# Reading side-chain replacements in a nanobody against a DUF1844 protein

The target is a DUF1844 domain-containing protein from Myxococcota.

Target sequence: MAEQSVALGPVDFSTHVLSLASTALIAIGKMPAPDGEPHPVDLETGRHLIDVLGMLEVKTKGNLDEAESKLLGSLIYDLRVAFVDAQKTHGAT

Starting nanobody, numbered sequentially rather than by an antibody scheme: QLQLVESGGGLVQAGGSMRLSCAASFNLRYAPMGWHRQAPGKQRELVAKIIYDLTYYADSVKGRFTISRDNTKNTVYLQMNSLKVEDTAVYYCAAEFLMYGATYWGQGTQVTVSS

The predicted pose of the binder on its target:
């Protein structure tokens, strides 16, 4: 019964926040979706996911190890830069 | 489209070194990436994993194998040193899209370690 393709596996903070980041990048057109199909850019969903990561940063303050904290901060920075670029490309009105 | 292409496998003597490459058609930095291997008659097992800049290794390869990524080439590497006959397997590159419940696999590359 066990699937050789990786199922969800054990819960790991770093894998989870990276997966949220990749989902945000897919939403704003900066990364392809795993189904290989083109998807319309969805800036609203992208912004929401970036805001979720920001909320997690606040809620986890004082409870992350150094590597986890650095990862989350780096992801939020990278995503905010990518979002501004996506707004310029796909309109901000 | 998503593509993962492994290369660098082949025949090597025990004690030798080999580097595997996995080239992607997408930005690898933002997906959990891994190398897995499957020996004949065995189940596929995780060998190494890279999550952004964090790395993890199976106990059987710690200190001998190194996973790395070159973001400018969209390529993940597995440097294999001090190779043993037990390392003989087909090695697969994988990208995880956890929020989609999906793992994307390469076609595999054979590594054969002879005594």
């Amino acid at each position: 019964m066990a699937e050789q393709s990786v199922a969800l596996g054990p819960v790991d903070f770093s894998t989870h926040v990276l997966s949220l980041a990749s989902t945000a990048l897919i939403a704003i057109g900066k990364m392809p979706a795993p189904d290989g199909e083109p998807h319309p850019v969805d800036l609203e969903t992208g912004r929401h996911l970036i805001d979720v990561l920001g909320m997690l940063e606040v809620k986890t303050k004082g409870n992350l190890d150094e590597a986890e904290s650095k990862l989350l901060g780096s992801l939020i920075y990278d995503l905010r830069v990518a979002f501004v670029d996506a707004q310029k490309t796909h309109g901000a009105t | 489209q998503l593509q993962l292409v492994e290369s660098g496998g082949g025949l090597v003597q025990a004690g030798g070194s080999m580097r595997l490459s996995c080239a992607a058609s997408f930005n690898l930095r933002y997906a959990p990436m891994g190398w897995h291997r499957q020996a004949p008659g065995k189940q596929r097992e995780l060998v190494a994993k890279i999550i952004y800049d964090l790395t993890y290794y199976a106990d059987s390869v710690k200190g001998r194998f190194t996973i790395s990524r070159d973001n400018t080439k969209n390529t993940v590497y597995l440097q294999m040193n001090s190779l043993k006959v037990e390392d003989t397997a087909v090695y697969y590159c994988a990208a995880e899209f956890l929020m989609y419940g999906a793992t994307y696999w390469g076609q595999g590359t054979q590594v054969t370690v002879s005594s």

All structures and outcomes here are computed predictions, and none has been confirmed by experiment.

## 1. Y52→D

Does Y52→D, in the binder's CDR2, strengthen or weaken the complex with the target?

Prediction: It weakens it. The tyrosine lies against target L71, S74 and L75 and hydrogen-bonds to target D78. Aspartate keeps only L71, and a new salt bridge from binder R29 to target D78 does not appear to compensate. A short, charged side chain probably suits these leucines poorly. The starting design remains the incumbent, the best so far and the basis for the next variant.

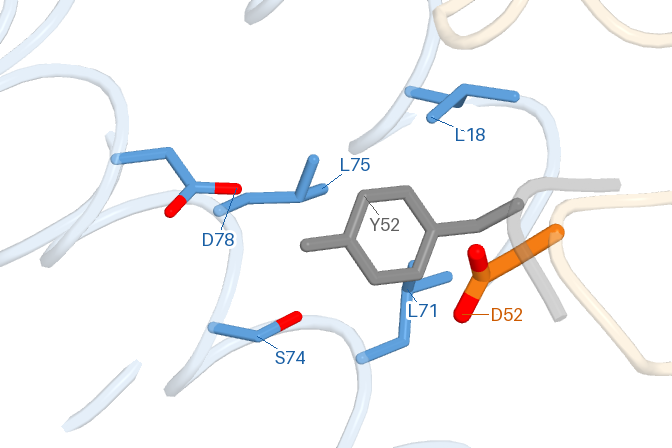
Y52→D, with the old side chain gray, the new one orange, and target L18, L71, S74, L75 and D78 blue. Throughout, dashed lines are the polar contacts of just the one model drawn; the text counts only contacts that most of the models share.

## 2. F97→W

Is binding impaired by F97→W in CDR3?

Prediction: Yes, it is impaired. Phenylalanine meets a nonpolar patch formed by target I26, M31 and P34. The tryptophan variant cannot be placed reliably on the target, so the idea that its larger ring fits poorly is only an inference. F97 stays.

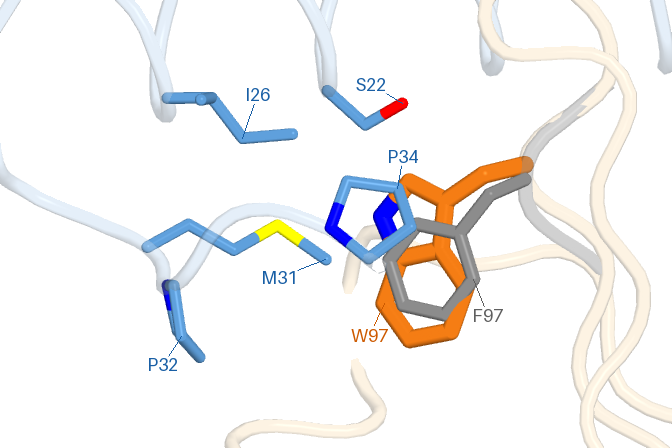
F97→W beside target I26, M31, P32 and P34.

## 3. Y52→N

Claim: the Y52→N variant is a better binder than the incumbent. Agree or disagree?

Prediction: Disagree; it binds worse. No dependable bound arrangement emerges. Because asparagine is neutral and also loses, the missing aromatic side chain seems a likelier common cause at this position than aspartate's charge.

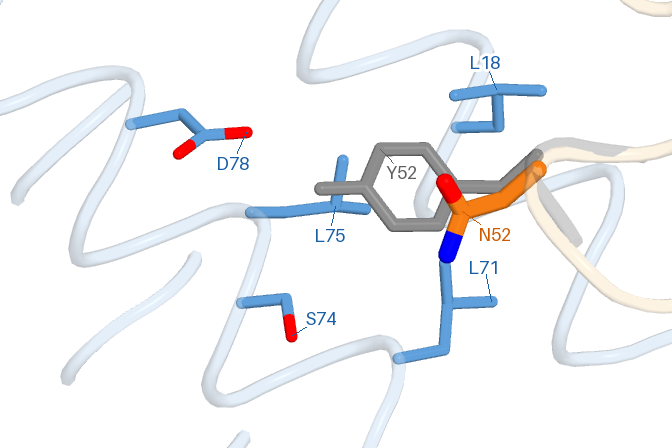
Y52→N laid onto the incumbent's pose, near target L71, S74, L75 and D78.

## 4. A31→V

True or false: A31→V, in CDR1, makes the nanobody a weaker binder?

Prediction: False, it becomes a stronger one. Alanine and valine both merely graze target L18 and M31. Elsewhere, binder R29 gains a salt bridge to target D78 and binder Y30 reaches target S22, while binder F26 and F97 lose target M31. The branched side chain may reposition the loop, but the same two gains accompany Y52→D, so they cannot settle the explanation. This variant becomes the incumbent.

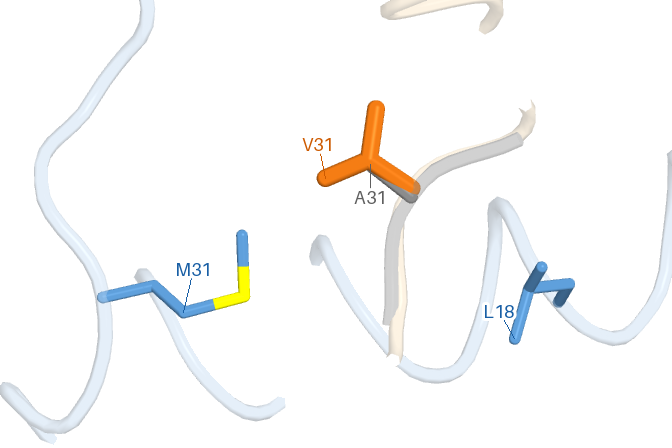
A31→V beside target L18 and M31.

## 5. Y30→T

Would Y30→T, in CDR1, hurt how this binder sticks to the target?

Prediction: Yes, it is expected to hurt badly. The tyrosine spans target L18, S22, L25, L75 and D78, and hydrogen-bonds to that aspartate. With threonine, the binder has no trustworthy placement. The small side chain probably cannot bridge this broad helical surface, and Y30 is kept.

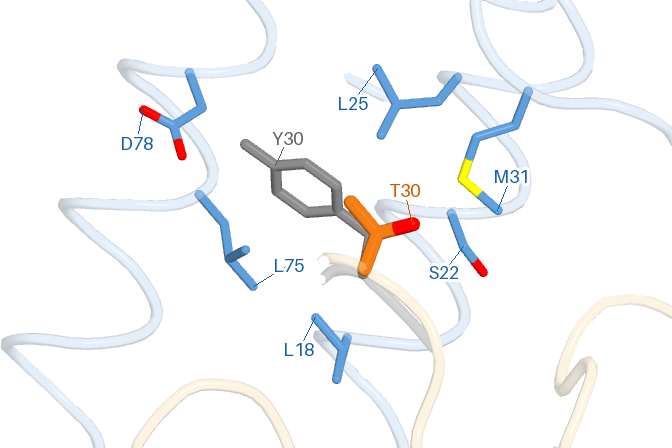
Y30→T laid onto the incumbent's pose, among target L18, S22, L25, L75 and D78.

## 6. K49→E

In your view, is K49→E in CDR2 a gain or a loss for binding?

Prediction: Seemingly neither; a wash. Lysine hydrogen-bonds to target T15, which glutamate only brushes, and binder Y104 picks up target A2. Tolerance of a charge reversal suggests that neither the positive charge nor that bond is essential in this incumbent. K49 stays.

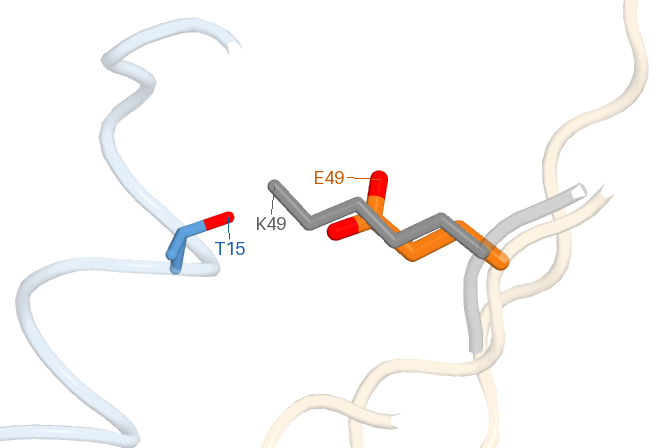
K49→E next to target T15.

## 7. P32→V

Does P32→V, in CDR1, strengthen or weaken the complex?

Prediction: It does neither. Valine rests against target T15 and L18 just as proline does, although binder Y52 slips off target L18. One compact nonpolar side chain apparently substitutes for another here. The incumbent keeps its proline.

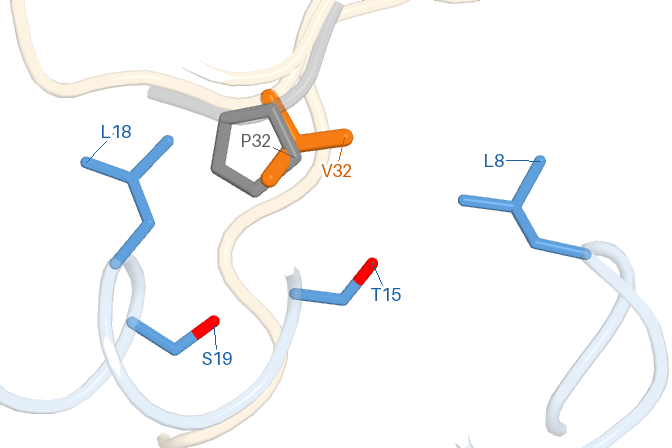
P32→V near target L8, T15, L18 and S19.

## 8. Y100→V

Is binding impaired by Y100→V in CDR3?

Prediction: Yes, impaired. Tyrosine covers target I26 and P34, whereas valine loses I26 and only skims P34. Being nonpolar seems insufficient when the side chain is too short to reach its partners. Y100 is retained.

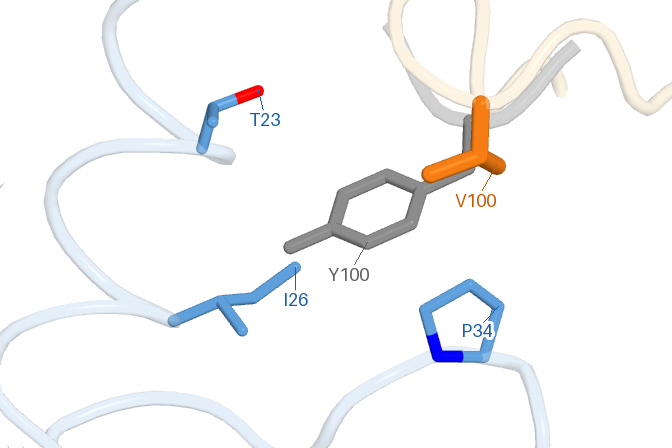
Y100→V near target T23, I26 and P34.

## 9. K49→T

Claim: the K49→T variant binds better than the incumbent. Agree or disagree?

Prediction: Disagree; it binds worse. Threonine gives up the hydrogen bond to target T15 and finds no lasting partner. Binder E96 gains target L8, and binder T103 and W105 gain target A7, but binder Y104 loses target P34. Since glutamate also forfeits the bond without penalty, threonine's shortness or branching is the more plausible problem. Lysine remains.

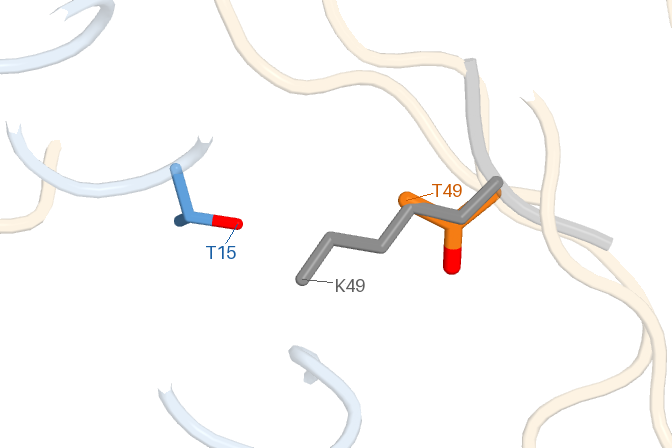
K49→T next to target T15.

## 10. D53→G

True or false: D53→G, in CDR2, makes the nanobody a weaker binder?

Prediction: True, it becomes far weaker. Neither residue touches the target consistently. Binder V31 gains target M31 and binder Y104 loses target P34, which hardly explains so large a drop. Glycine might loosen the loop that presents the neighbouring I51 and Y52. D53 stays.

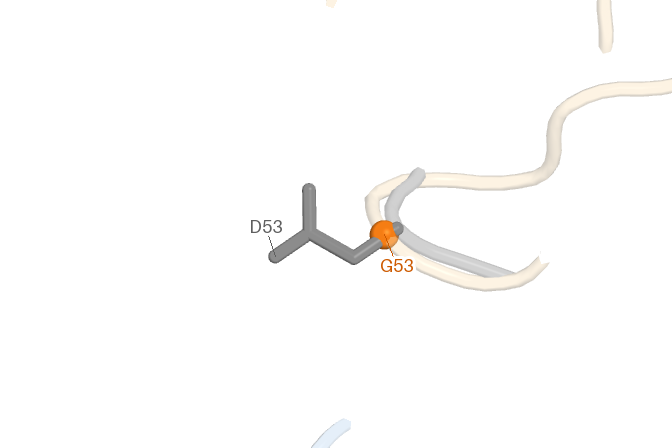
D53→G, with no target residue close enough to be drawn.

## 11. T103→E

Would T103→E, in CDR3, hurt the binder's hold on the target?

Prediction: No, it should actually help. Threonine makes only glancing contact with target A2 and E3, while glutamate settles against target A7. Other binder residues join in: H36 meets target A7, E96 meets target L8, and K49 hydrogen-bonds to the L8 backbone. The benefit may come from seating the target's N-terminal loop more fully against the nanobody. The new incumbent carries A31→V + T103→E.

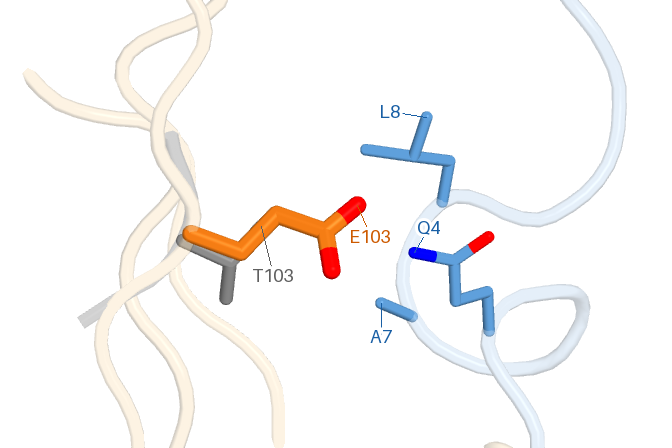
T103→E beside target Q4, A7 and L8.

## 12. Y30→G

Would you call Y30→G a gain or a loss for binding?

Prediction: Seemingly a large loss. Glycine removes both the ring that covers target L18, L25 and L75 and the hydroxyl suited to bonding with target D78. As with threonine, the bound geometry is uncertain. Both results point to Y30 as an anchor, and it is kept.

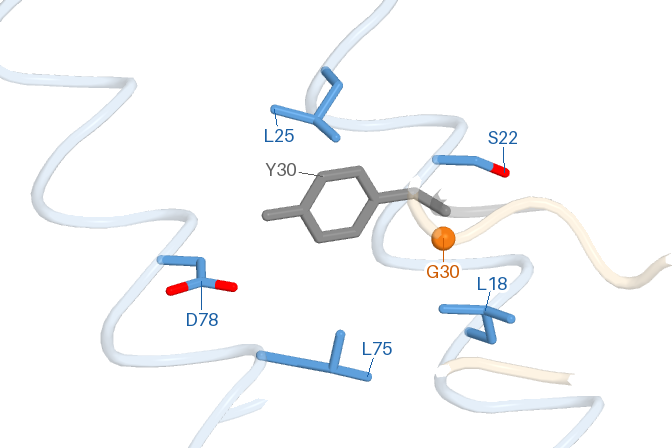
Y30→G laid onto the incumbent's pose, among target L18, S22, L25, L75 and D78.

## 13. Y52→A

Does Y52→A strengthen or weaken the complex?

Prediction: It weakens it greatly. In this incumbent, tyrosine touches target L18, L71, S74 and L75 and hydrogen-bonds to D78, while alanine retains only L71. The losses spread: binder Y30 leaves target L18, binder H36 leaves target A7, and binder K49 loses its salt bridge to target D12. A methyl group probably fills too little of the site to support the surrounding interface. Y52 stays.

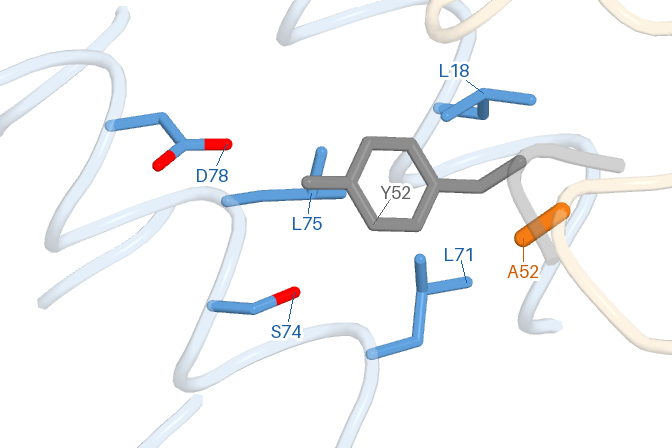
Y52→A among target L18, L71, S74, L75 and D78.

## 14. E96→V

Is binding impaired by E96→V in CDR3?

Prediction: Not at all; it is enhanced. Both side chains lie against target L8, so a change of partners does not explain the gain. The likely difference is chemical: valine offers leucine a nonpolar surface and avoids the cost of partly burying a carboxylate. The incumbent now carries A31→V + E96→V + T103→E.

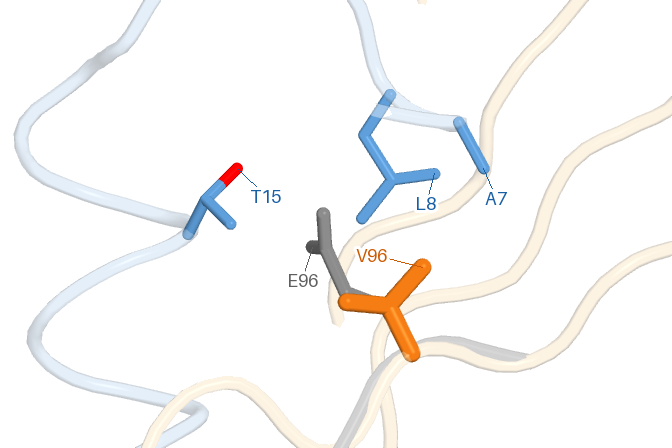
E96→V near target A7, L8 and T15.

## 15. P32→S

Claim: the P32→S variant is a better binder than the incumbent. Agree or disagree?

Prediction: Disagree; it binds worse. Proline now nestles among target L8, T15 and L18. Serine loses L8 and scarcely reaches the other two, and binder V31 comes off target M31. Gains between binder R29 and target D78, and binder L98 and target H16, do not rescue it. Given the earlier tolerance of valine, nonpolar bulk seems to matter more than the proline ring itself. P32 remains.

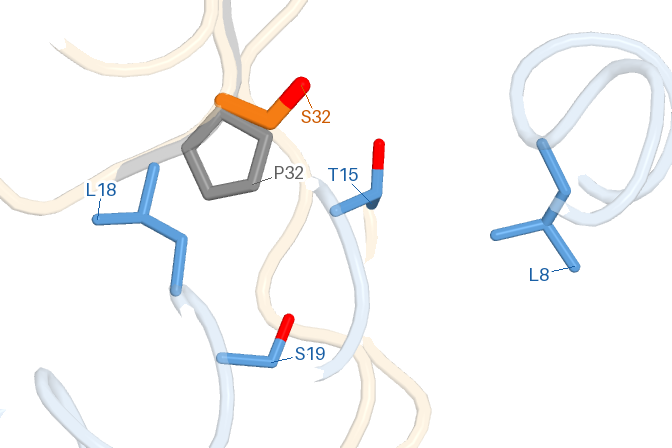
P32→S near target L8, T15, L18 and S19.

## 16. Y100→R

True or false: Y100→R makes the nanobody a weaker binder?

Prediction: False; its binding barely shifts. Tyrosine here leans on target I26, while arginine instead meets target P34 and forms a salt bridge with D35. This looks like an even trade, open to a long side chain but not to valine. The incumbent keeps Y100.

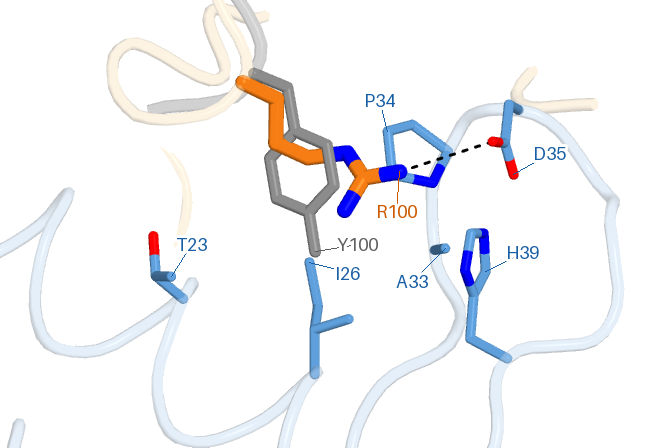
Y100→R near target I26, P34 and D35.

## 17. E103→R

Would E103→R hurt how this binder sticks to the target?

Prediction: Yes, it is expected to hurt. Glutamate sits against target S5 and A7, whereas arginine moves to L8. Binder H36 loses target A7 and binder K49 loses its bond to the target L8 backbone, undoing contacts that arrive with T103→E. Binder F26 also loses target P34. The larger, positive side chain may unsettle the target's N-terminal loop, and E103 stays.

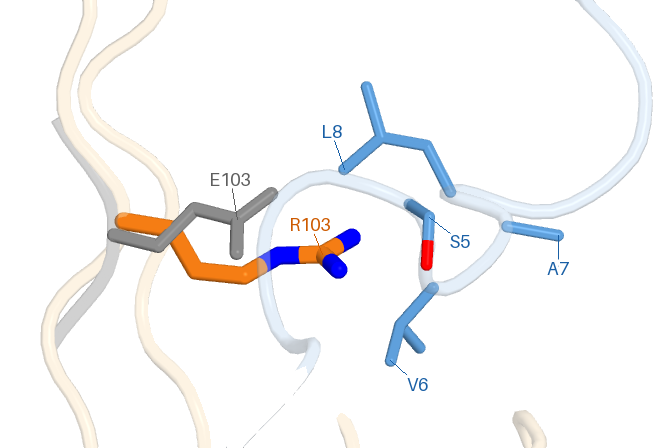
E103→R beside target S5, V6, A7 and L8.

## 18. E103→L

In your view, is E103→L a gain or a loss for binding?

Prediction: Seemingly a loss. Leucine keeps target A7 and exchanges S5 for Q4, a small shift that does not clearly explain the result. With threonine, arginine and leucine all trailing glutamate, this spot may prefer an acidic side chain, although no salt bridge accounts for that. The incumbent stands.

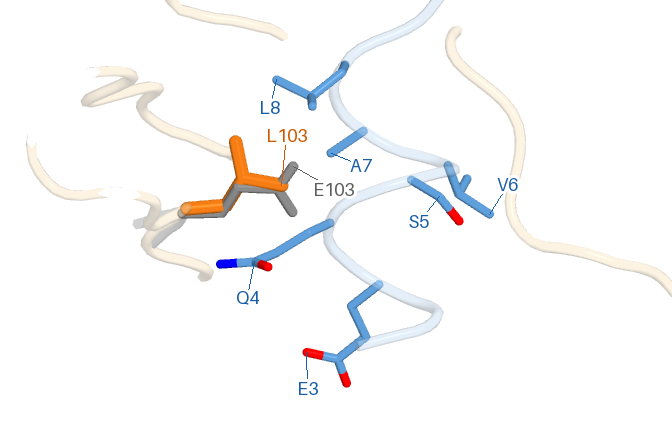
E103→L beside target Q4, S5, A7 and L8.

## What this target wants from a binder

The best design overall is A31→V + E96→V + T103→E. It is predicted to bind far better than the start, and its interface is modelled with confidence.

Final sequence: QLQLVESGGGLVQAGGSMRLSCAASFNLRYVPMGWHRQAPGKQRELVAKIIYDLTYYADSVKGRFTISRDNTKNTVYLQMNSLKVEDTAVYYCAAVFLMYGAEYWGQGTQVTVSS

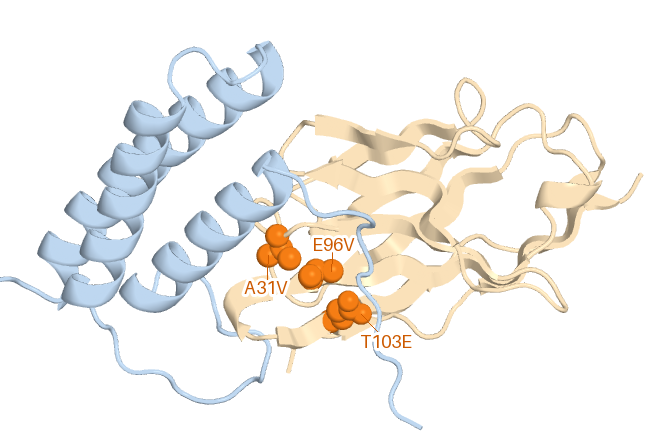
The whole final complex, with the target pale blue, the binder pale orange, and the side chains that differ from the start as orange spheres.

The predictions favor tyrosines at binder positions 30 and 52, whose rings cover the target's helical leucines while both residues hydrogen-bond to target D78. Nearby, they favor valine over alanine at 31 and a compact nonpolar residue, proline or valine, at 32.

Along the target's N-terminal loop, they favor valine at 96 against target L8 and glutamate at 103 beside target S5 and A7. Binder K49 bonds to the target L8 backbone and pairs with D12, though glutamate is tolerated at 49 in an earlier incumbent. Around target I26 and P34, they favor phenylalanine at 97 and a far-reaching side chain, tyrosine or arginine, at 100.

They argue against small residues at 30 or 52 and glycine in place of D53, which give the largest losses. Serine at 32, threonine at 49, tryptophan at 97, valine at 100, and arginine or leucine at 103 are also predicted to weaken binding.